# A nanobody against a Lactamase_B domain-containing protein

The starting design is a nanobody (VHH) that rests all three CDR loops and part of its framework on a Lactamase_B domain-containing protein from Rhabditida. Every structure and outcome here is computed, and none has been checked by experiment.

Starting nanobody: QVQLQESGGGLVQAGGSLRLSCAASGTFDYDLWAGWYRQAPGKQREWVAGILFSGVTFYADFVKGRFTISRDNAKNTVFLQMNSLKPEDTAVYYCNRIVIEGGTLKVPWGKGTQVTVSS

Target, possibly one domain of the full protein: MRAARIYRPYRKLSPHIEVWKTPGHTQHDLSVLVHDVASYGTMAIVGDLIPSEALISEKRDALDEESVWDSAIKRQNANLIICMADWIVPGHGQPFRVLPHYRQKAGCTRLLAQRHNAVKI

Predicted complex (target, then binder):
């Protein structure tokens, strides 16, 4: 019961602010999406779901050795966030723009199609 | 463990102004968002304004330029300047933050400050 796929936001704080359950690094991780940010679009504040841009732009052994609650669920939830956001505020380091290459690596076409089919009732 | 303290509420006549403050204490690595919300008796809490760490601001439609959110990073304090106040602005005003502490995202809330606008 601790592993959950993200299909819809957990809570809306305002018309622009959504809280999402995004377990992976821990079983209780949250992410926040801020929509319609001038010059930025959708910004996702994710914490250690995505510790840094290096996690998604390049591969390094030290980043892959991070202790996590569930690495498969973390990857799935990180990829979903990458597909929904224009900018990411990571757990560590500077905010960064989501490049088209990052979305290709995350498999956004397939992932968003799976999300649509999984959101039944 | 970030704790928030609102202040600056009180009684003011219609057309007047108040400046609310939301001071953050405790430890955190990043202070990424601050929001102001309000709740009138018998009503649901509604969002008023927000500010990102970048300085980008957001306002609910009913604000119509009367309120301004701002931040003083040196004092870890967020403000809501409320001008041209109306009786319908009467509510308890709450702030929240979105912070990262040790890589963990947290959304602490303050306890609220009463704003009362008399006609």
């Amino acid at each position: 019961m601790r592993a959950a796929r993200i299909y819809r936001p957990y809570r809306k704080l305002s018309p622009h602010i959504e809280v999402w359950k995004t377990p992976g690094h821990t079983q209780h991780d949250l992410s926040v999406l801020v929509h319609d940010v001038a010059s930025y679009g959708t910004m996702a504040i994710v914490g250690d779901l995505i510790p840094s841009e290096a996690l998604i732009s390049e591969k390094r052994d030290a980043l892959d050795e991070e202790s996590v609650w569930d690495s498969a669920i973390k990857r799935q939830n990180a990829n979903l966030i990458i597909c929904m956001a224009d900018w990411i505020v990571p757990g560590h380091g500077q905010p960064f723009r989501v490049l088209p290459h990052y979305r290709q690596k995350a498999g956004c076409t397939r992932l968003l199609a799976q999300r649509h089919n999984a959101v039944k009732i | 463990q970030v704790q928030l303290q609102e202040s600056g509420g009180g009684l003011v006549q219609a057309g007047g102004s108040l400046r609310l403050s939301c001071a953050a204490s405790g430890t955190f690595d990043y202070d990424l968002w601050a929001g102001w919300y309000r709740q009138a008796p018998g009503k649901q809490r509604e969002w008023v304004a927000g500010i990102l760490f970048s300085g980008v601001t957001f306002y609910a439609d009913f604000v119509k330029g009367r309120f301004t959110i701002s931040r003083d990073n040196a004092k870890n304090t967020v403000f809501l300047q409320m001008n041209s106040l109306k009786p319908e602005d009467t509510a308890v005003y709450y702030c929240n933050r979105i912070v990262i502490e040790g890589g963990t995202l947290k959304v602490p809330w303050g306890k609220g400050t009463q704003v009362t606008v008399s006609s």

Numbering is sequential along each chain, not by an antibody scheme. The binder's L32, W33, L52, F53, I98 and L105 cover nonpolar strand residues of the target, including I17, V32, V34, M43, I45 and V89. Framework residues Y37 and W47 meet target L13, S14 and P15, while binder G103 makes a backbone-to-backbone hydrogen bond with target D48.

Each trial alters the best design so far, called the reference. All substitutions are in the binder.

## F58->Y

F58 in CDR2 lies against target H16, V34 and V37. Should we expect F58->Y to leave binding intact, or change it?

The prediction is a change for the better, and this variant becomes the reference. Y58 keeps only target H16. Elsewhere, binder I100 gains target I45, while binder F53 and V56 lose target V89 and V37, respectively. These contacts do not explain the gain.

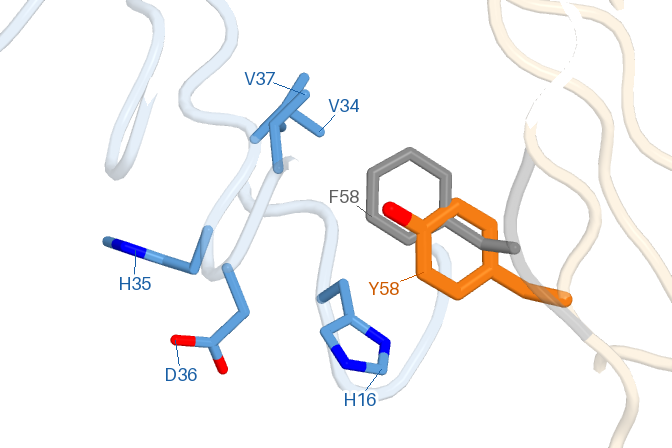
F58->Y is shown with the old side chain gray, the new one orange, and target H16, V34, H35, D36 and V37 blue. These views use one predicted model apiece and draw its polar contacts as dashes; only those that persist from model to model count as bonds in the text.

## L52->V and L105->W

L52 in CDR2 touches target V34 and V37, and L105 in CDR3 sits against target L30, S31, V32 and I45. Is L52->V with L105->W positive, negative or null for affinity?

Strongly negative, by prediction, so the reference stays. The variant cannot be placed reliably on the target. Tryptophan may be too bulky for the leucine's site, though the valine could share the blame.

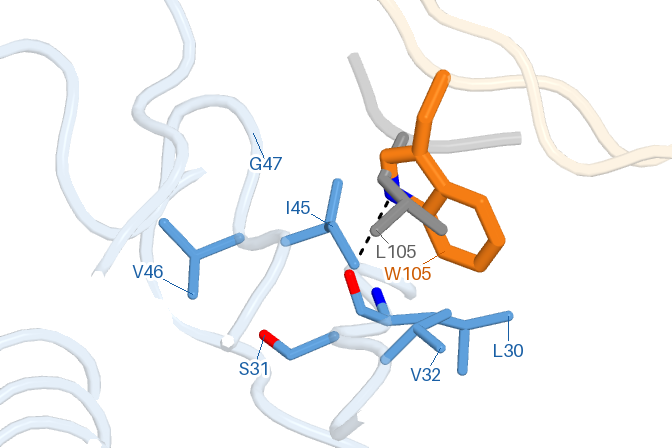
L105->W is shown beside target L30, S31, V32 and I45.

## N96->W

N96 in CDR3 only grazes target L13. Would the N96->W variant be preferred over the reference?

No, the reference is predicted to bind far better. No dependable pose emerges, perhaps because a large ring at the base of CDR3 disturbs how the loop sits.

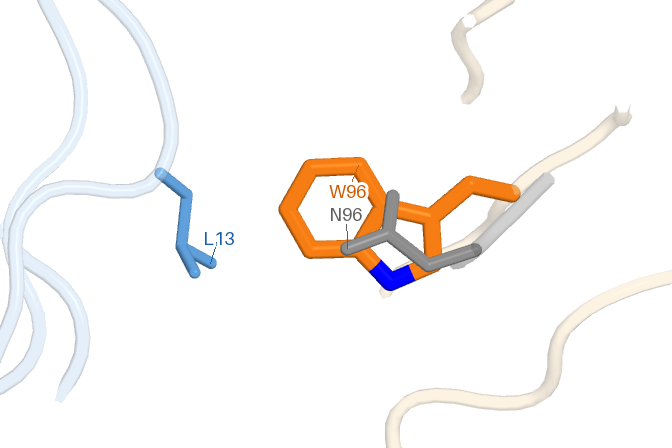
N96->W is shown beside target L13.

## Y30->D

Y30 in CDR1 hydrogen-bonds to the backbone of target G93. Should Y30->D preserve binding, or change it?

It changes predicted binding greatly for the worse and is dropped. The placement becomes uncertain. Aspartate is much shorter and lacks tyrosine's hydroxyl donor, so it probably cannot supply the same bond.

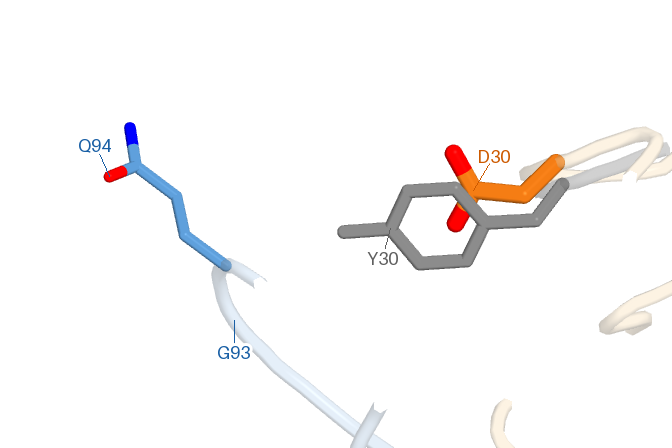
Y30->D is shown near target G93 and Q94.

## Y30->I and F53->L

Binder Y30 bonds to target G93, and F53 in CDR2 leans on target M43. How does Y30->I with F53->L rate for affinity: positive, negative or null?

The computed effect is heavily negative, with no trustworthy pose, and neither is kept. Isoleucine has no hydrogen-bonding side chain, which fits a need for tyrosine at 30, but losing the ring at 53 may also matter.

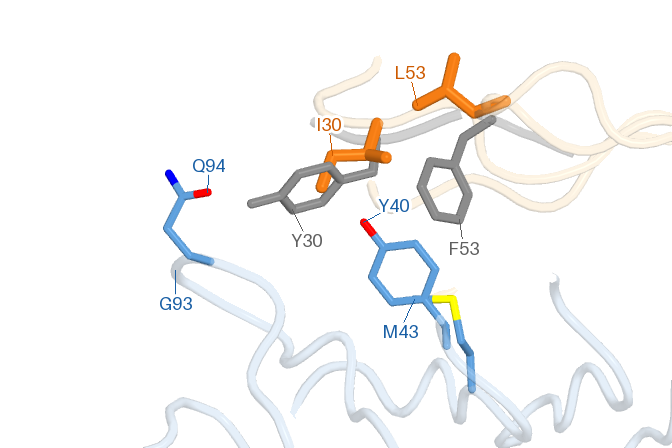
Y30->I and F53->L are shown with target Y40, M43, G93 and Q94.

## L32->E and L105->F

L32 in CDR1 covers target I45 and V89, near binder L105 on target L30, S31, V32 and I45. Would L32->E with L105->F engage the target better than the reference?

No, predicted binding is far stronger for the reference, and the variant finds no convincing fit. Burying a charge against nonpolar residues is usually costly, and a ring at 105 may crowd the strands. Either could be responsible.

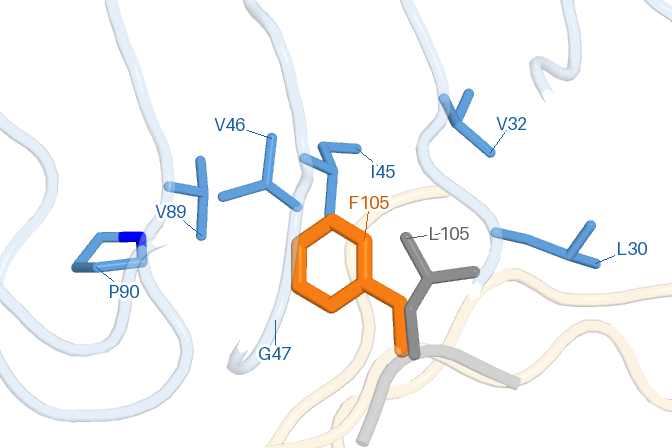
L105->F, overlaid on the earlier design's pose, is shown with target L30, V32, I45 and V89.

## F53->Y and G102->P

Binder F53 contacts target M43, while G102 in CDR3 brushes target D48 and H92. Should we expect F53->Y with G102->P to leave binding as it is?

No, modelled binding becomes much worse, and the reference stands. The pose is too uncertain to read. Proline may forbid a turn that glycine allows, or the added hydroxyl may suit the methionine's surroundings poorly.

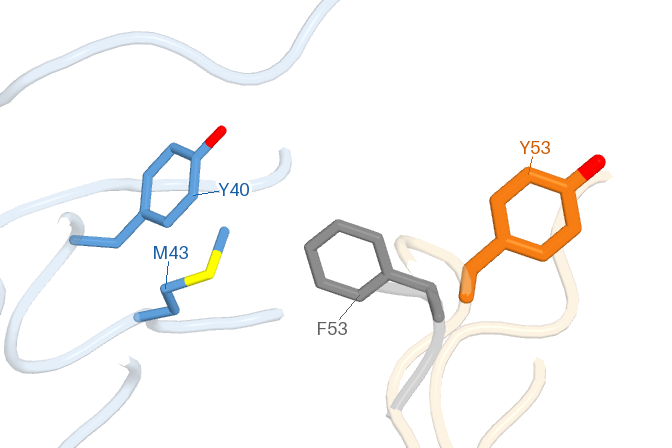
F53->Y is shown beside target Y40 and M43.

## F53->Y and L105->Y

Binder F53 rests on target M43, and binder L105 on target L30, S31, V32 and I45. Is F53->Y with L105->Y positive, negative or null for affinity?

Sharply negative in the prediction, again without a reliable pose, so both are discarded. Every aromatic tried at 105 has fared badly, which suggests limited room, though none was tested alone.

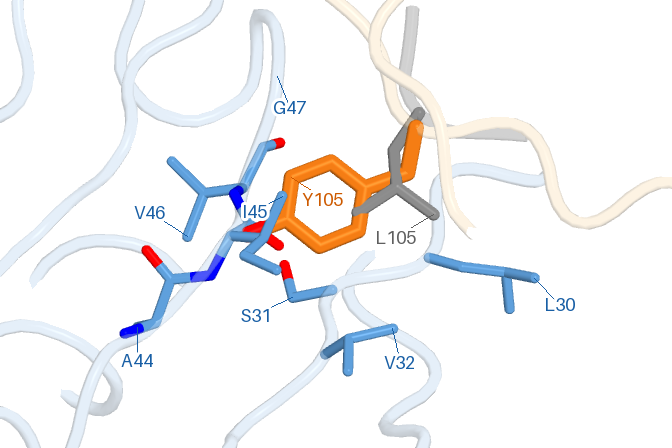
L105->Y, overlaid on the earlier design's pose, is shown with target L30, S31, V32 and I45.

## L52->V and Y58->H

Binder L52 spans target V34 and V37, and binder Y58 touches target H16. Would a variant with L52->V and Y58->H be preferred?

No, the reference is expected to bind better. H58 retains target H16, but V52 reaches only target V37. The shorter side chain's lost contact with target V34 may contribute, although its effect is not isolated.

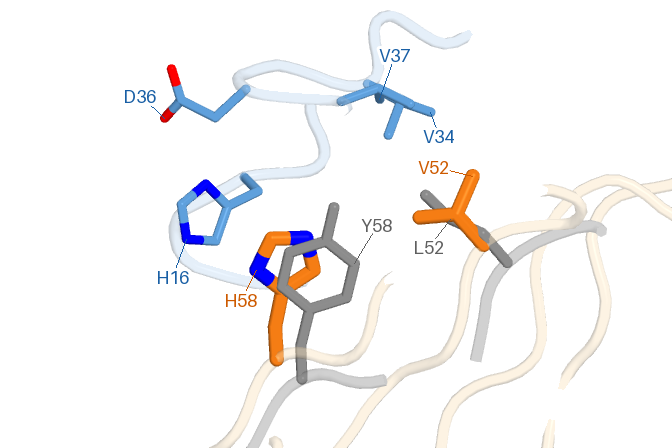
L52->V and Y58->H are shown with target H16, V34, D36 and V37.

## L32->W

Binder L32 lies on target I45 and V89. Should L32->W leave binding intact, or change it?

It changes predicted binding greatly for the better and joins the reference. W32 keeps both contacts and extends to target P95, while binder F53 gains target Y40. The broad indole ring probably covers this nonpolar patch more fully than leucine does.

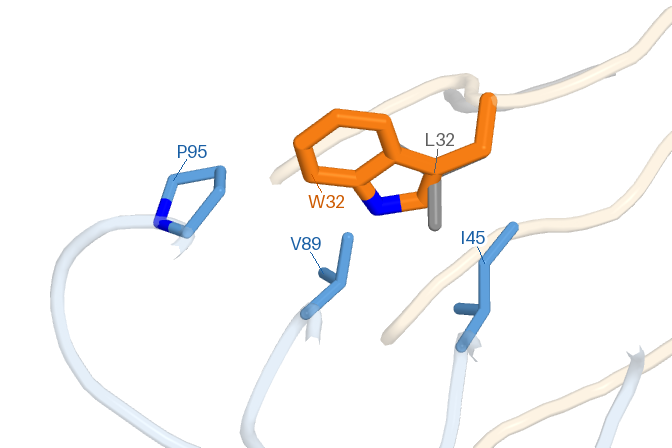
L32->W is shown with target I45, V89 and P95.

## G103->K and L105->I

G103 in CDR3 pairs its backbone with that of target D48, and binder L105 contacts target L30, S31, V32 and I45. Does G103->K with L105->I rate as positive, negative or null?

Strongly negative for predicted affinity, so the reference holds. K103 keeps the backbone bond, lies against target D48 and H92, and hydrogen-bonds to the latter. I105 keeps target I45 but trades the other contacts for target V46 and G47. Added contacts evidently guarantee nothing, and losing glycine's backbone freedom may outweigh them.

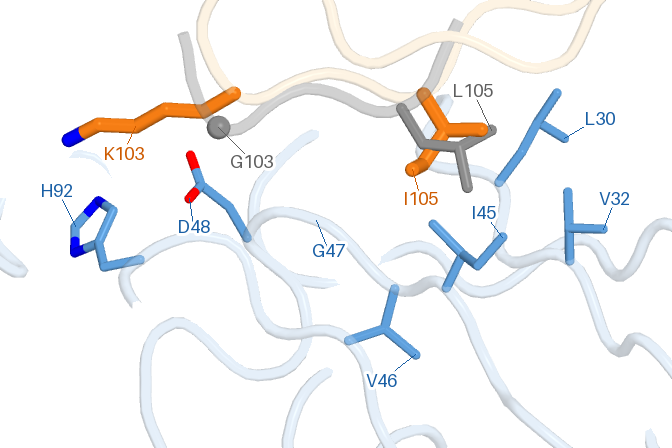
G103->K and L105->I are shown with target L30, V32, I45, V46, G47, D48 and H92.

## Y58->H and L105->V

Binder Y58 meets target H16, and binder L105 still sits on target L30, S31, V32 and I45. Would Y58->H with L105->V be preferred over the reference?

Yes, it is predicted to bind better, and both are carried forward. H58 stays on target H16, while V105 touches target I45 and V46. A compact valine may let CDR3 settle more easily. Y58->H has now appeared in both a loss and a gain, which hints that its partner matters without settling the credit.

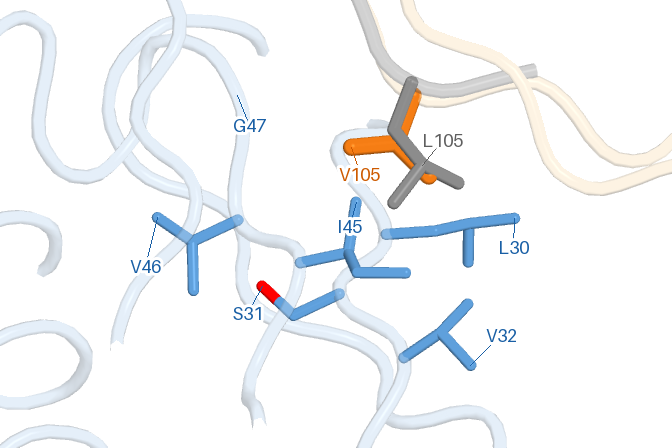
L105->V is shown with target L30, S31, V32, I45 and V46.

## I100->H

I100 in CDR3 presses against target I45. Should we expect I100->H to leave binding intact, or change it?

Predicted binding stays about the same, so the reference keeps I100. H100 hydrogen-bonds to the backbone of target V46 and touches target V46 and V89, while binder F53 loses target Y40. The gains and losses may roughly cancel.

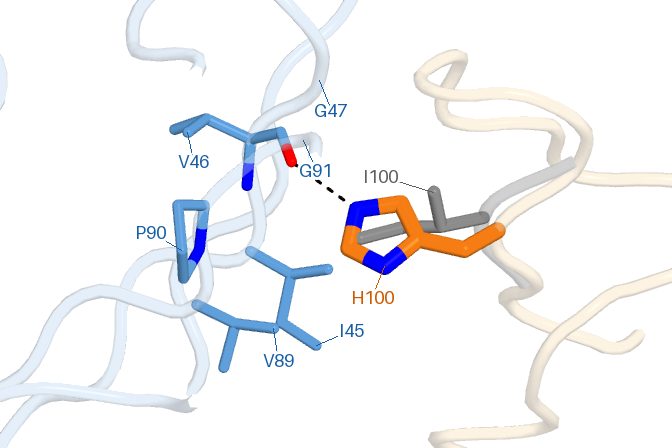
I100->H is shown with target I45, V46 and V89.

## F53->L and G103->E

Binder F53 lies against target Y40 and M43, and binder G103 bonds to the backbone of target D48. Is F53->L with G103->E positive, negative or null for affinity?

Very negative, as computed, and neither is adopted. No credible pose is available to inspect. Glutamate may be repelled by target D48, and leucine may cover less than the ring it replaces.

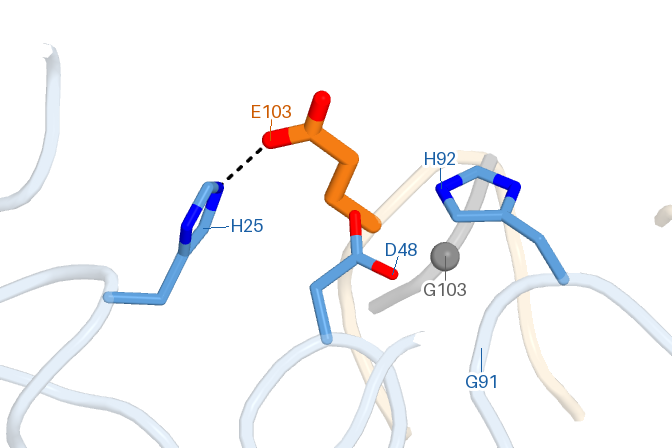
G103->E is shown near target H25, D48, G91 and H92.

## I98->L and G103->L

I98 in CDR3 touches target L13 and V32, while binder G103 holds its backbone bond to target D48. Would I98->L with G103->L be the preferred binder?

No, the prediction favors the reference by a wide margin and leaves the variant's placement unresolved. Positive, negative and nonpolar replacements at 103 have all accompanied large losses. Glycine itself may therefore matter, though each came with a second substitution.

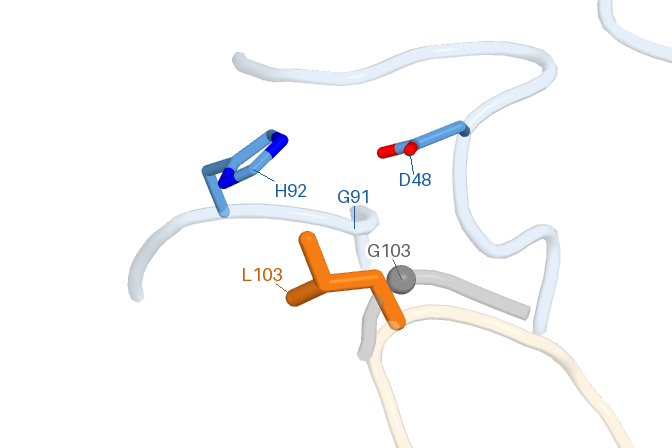
G103->L is shown near target D48, G91 and H92.

## L52->D and H58->Y

Binder L52 now only skims target V34 and V37, and binder H58 rests on target H16. Should L52->D with H58->Y leave binding intact, or change it?

Modelled binding changes for the better, and both enter the reference. D52 contacts target V37. Y58 keeps target H16 and adds a hydrogen bond to the backbone of target A38. Binder W33 gains target H16 and V34, and binder W47 also reaches that histidine. The pair may seat this side of the nanobody more snugly, but their contributions cannot be separated.

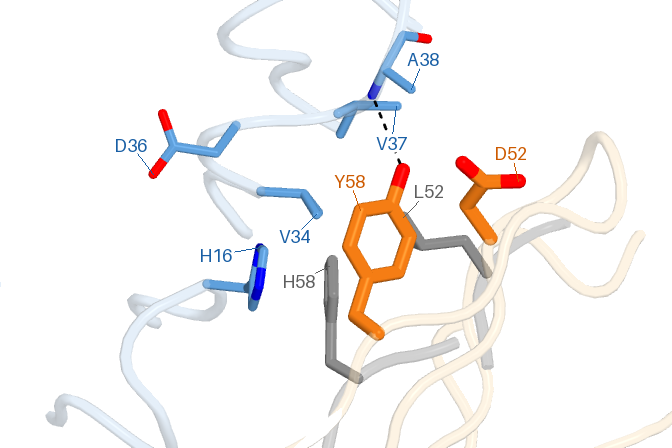
L52->D and H58->Y are shown with target H16, V34, D36, V37 and A38.

## What the target wants

The best design carries L32->W, L52->D, F58->Y and L105->V. It is predicted to bind far better than the start, with a confidently modelled interface.

Its sequence: QVQLQESGGGLVQAGGSLRLSCAASGTFDYDWWAGWYRQAPGKQREWVAGIDFSGVTYYADFVKGRFTISRDNAKNTVFLQMNSLKPEDTAVYYCNRIVIEGGTVKVPWGKGTQVTVSS

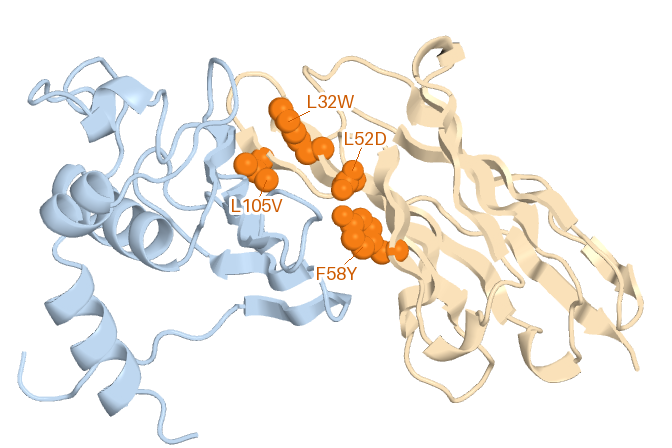
The final complex is shown with the target pale blue, the binder pale orange, and side chains that differ from the start as orange spheres.

The predictions favor nonpolar coverage of the target's strands, sized to each site. The clearest case is tryptophan at binder position 32, over target I45, V89 and P95. Binder W33, F53, I98 and I100 extend the coverage, with a small aliphatic residue at 105. Framework Y37, W47 and W109 cover the stretch from target L13 to H16.

Along the target's loops, the predictions favor hydrogen bonds to the backbone, from binder Y58 to target A38 and from binder G103 to target D48. Aspartate at 52 is favored together with Y58, and histidine at 100 is tolerated.

They argue against aspartate at 30 and tryptophan at 96. With less certainty, because the substitutions came in pairs, they also disfavor glutamate at 32, aromatics or isoleucine at 105, proline at 102, and replacing the binder's F53 or G103.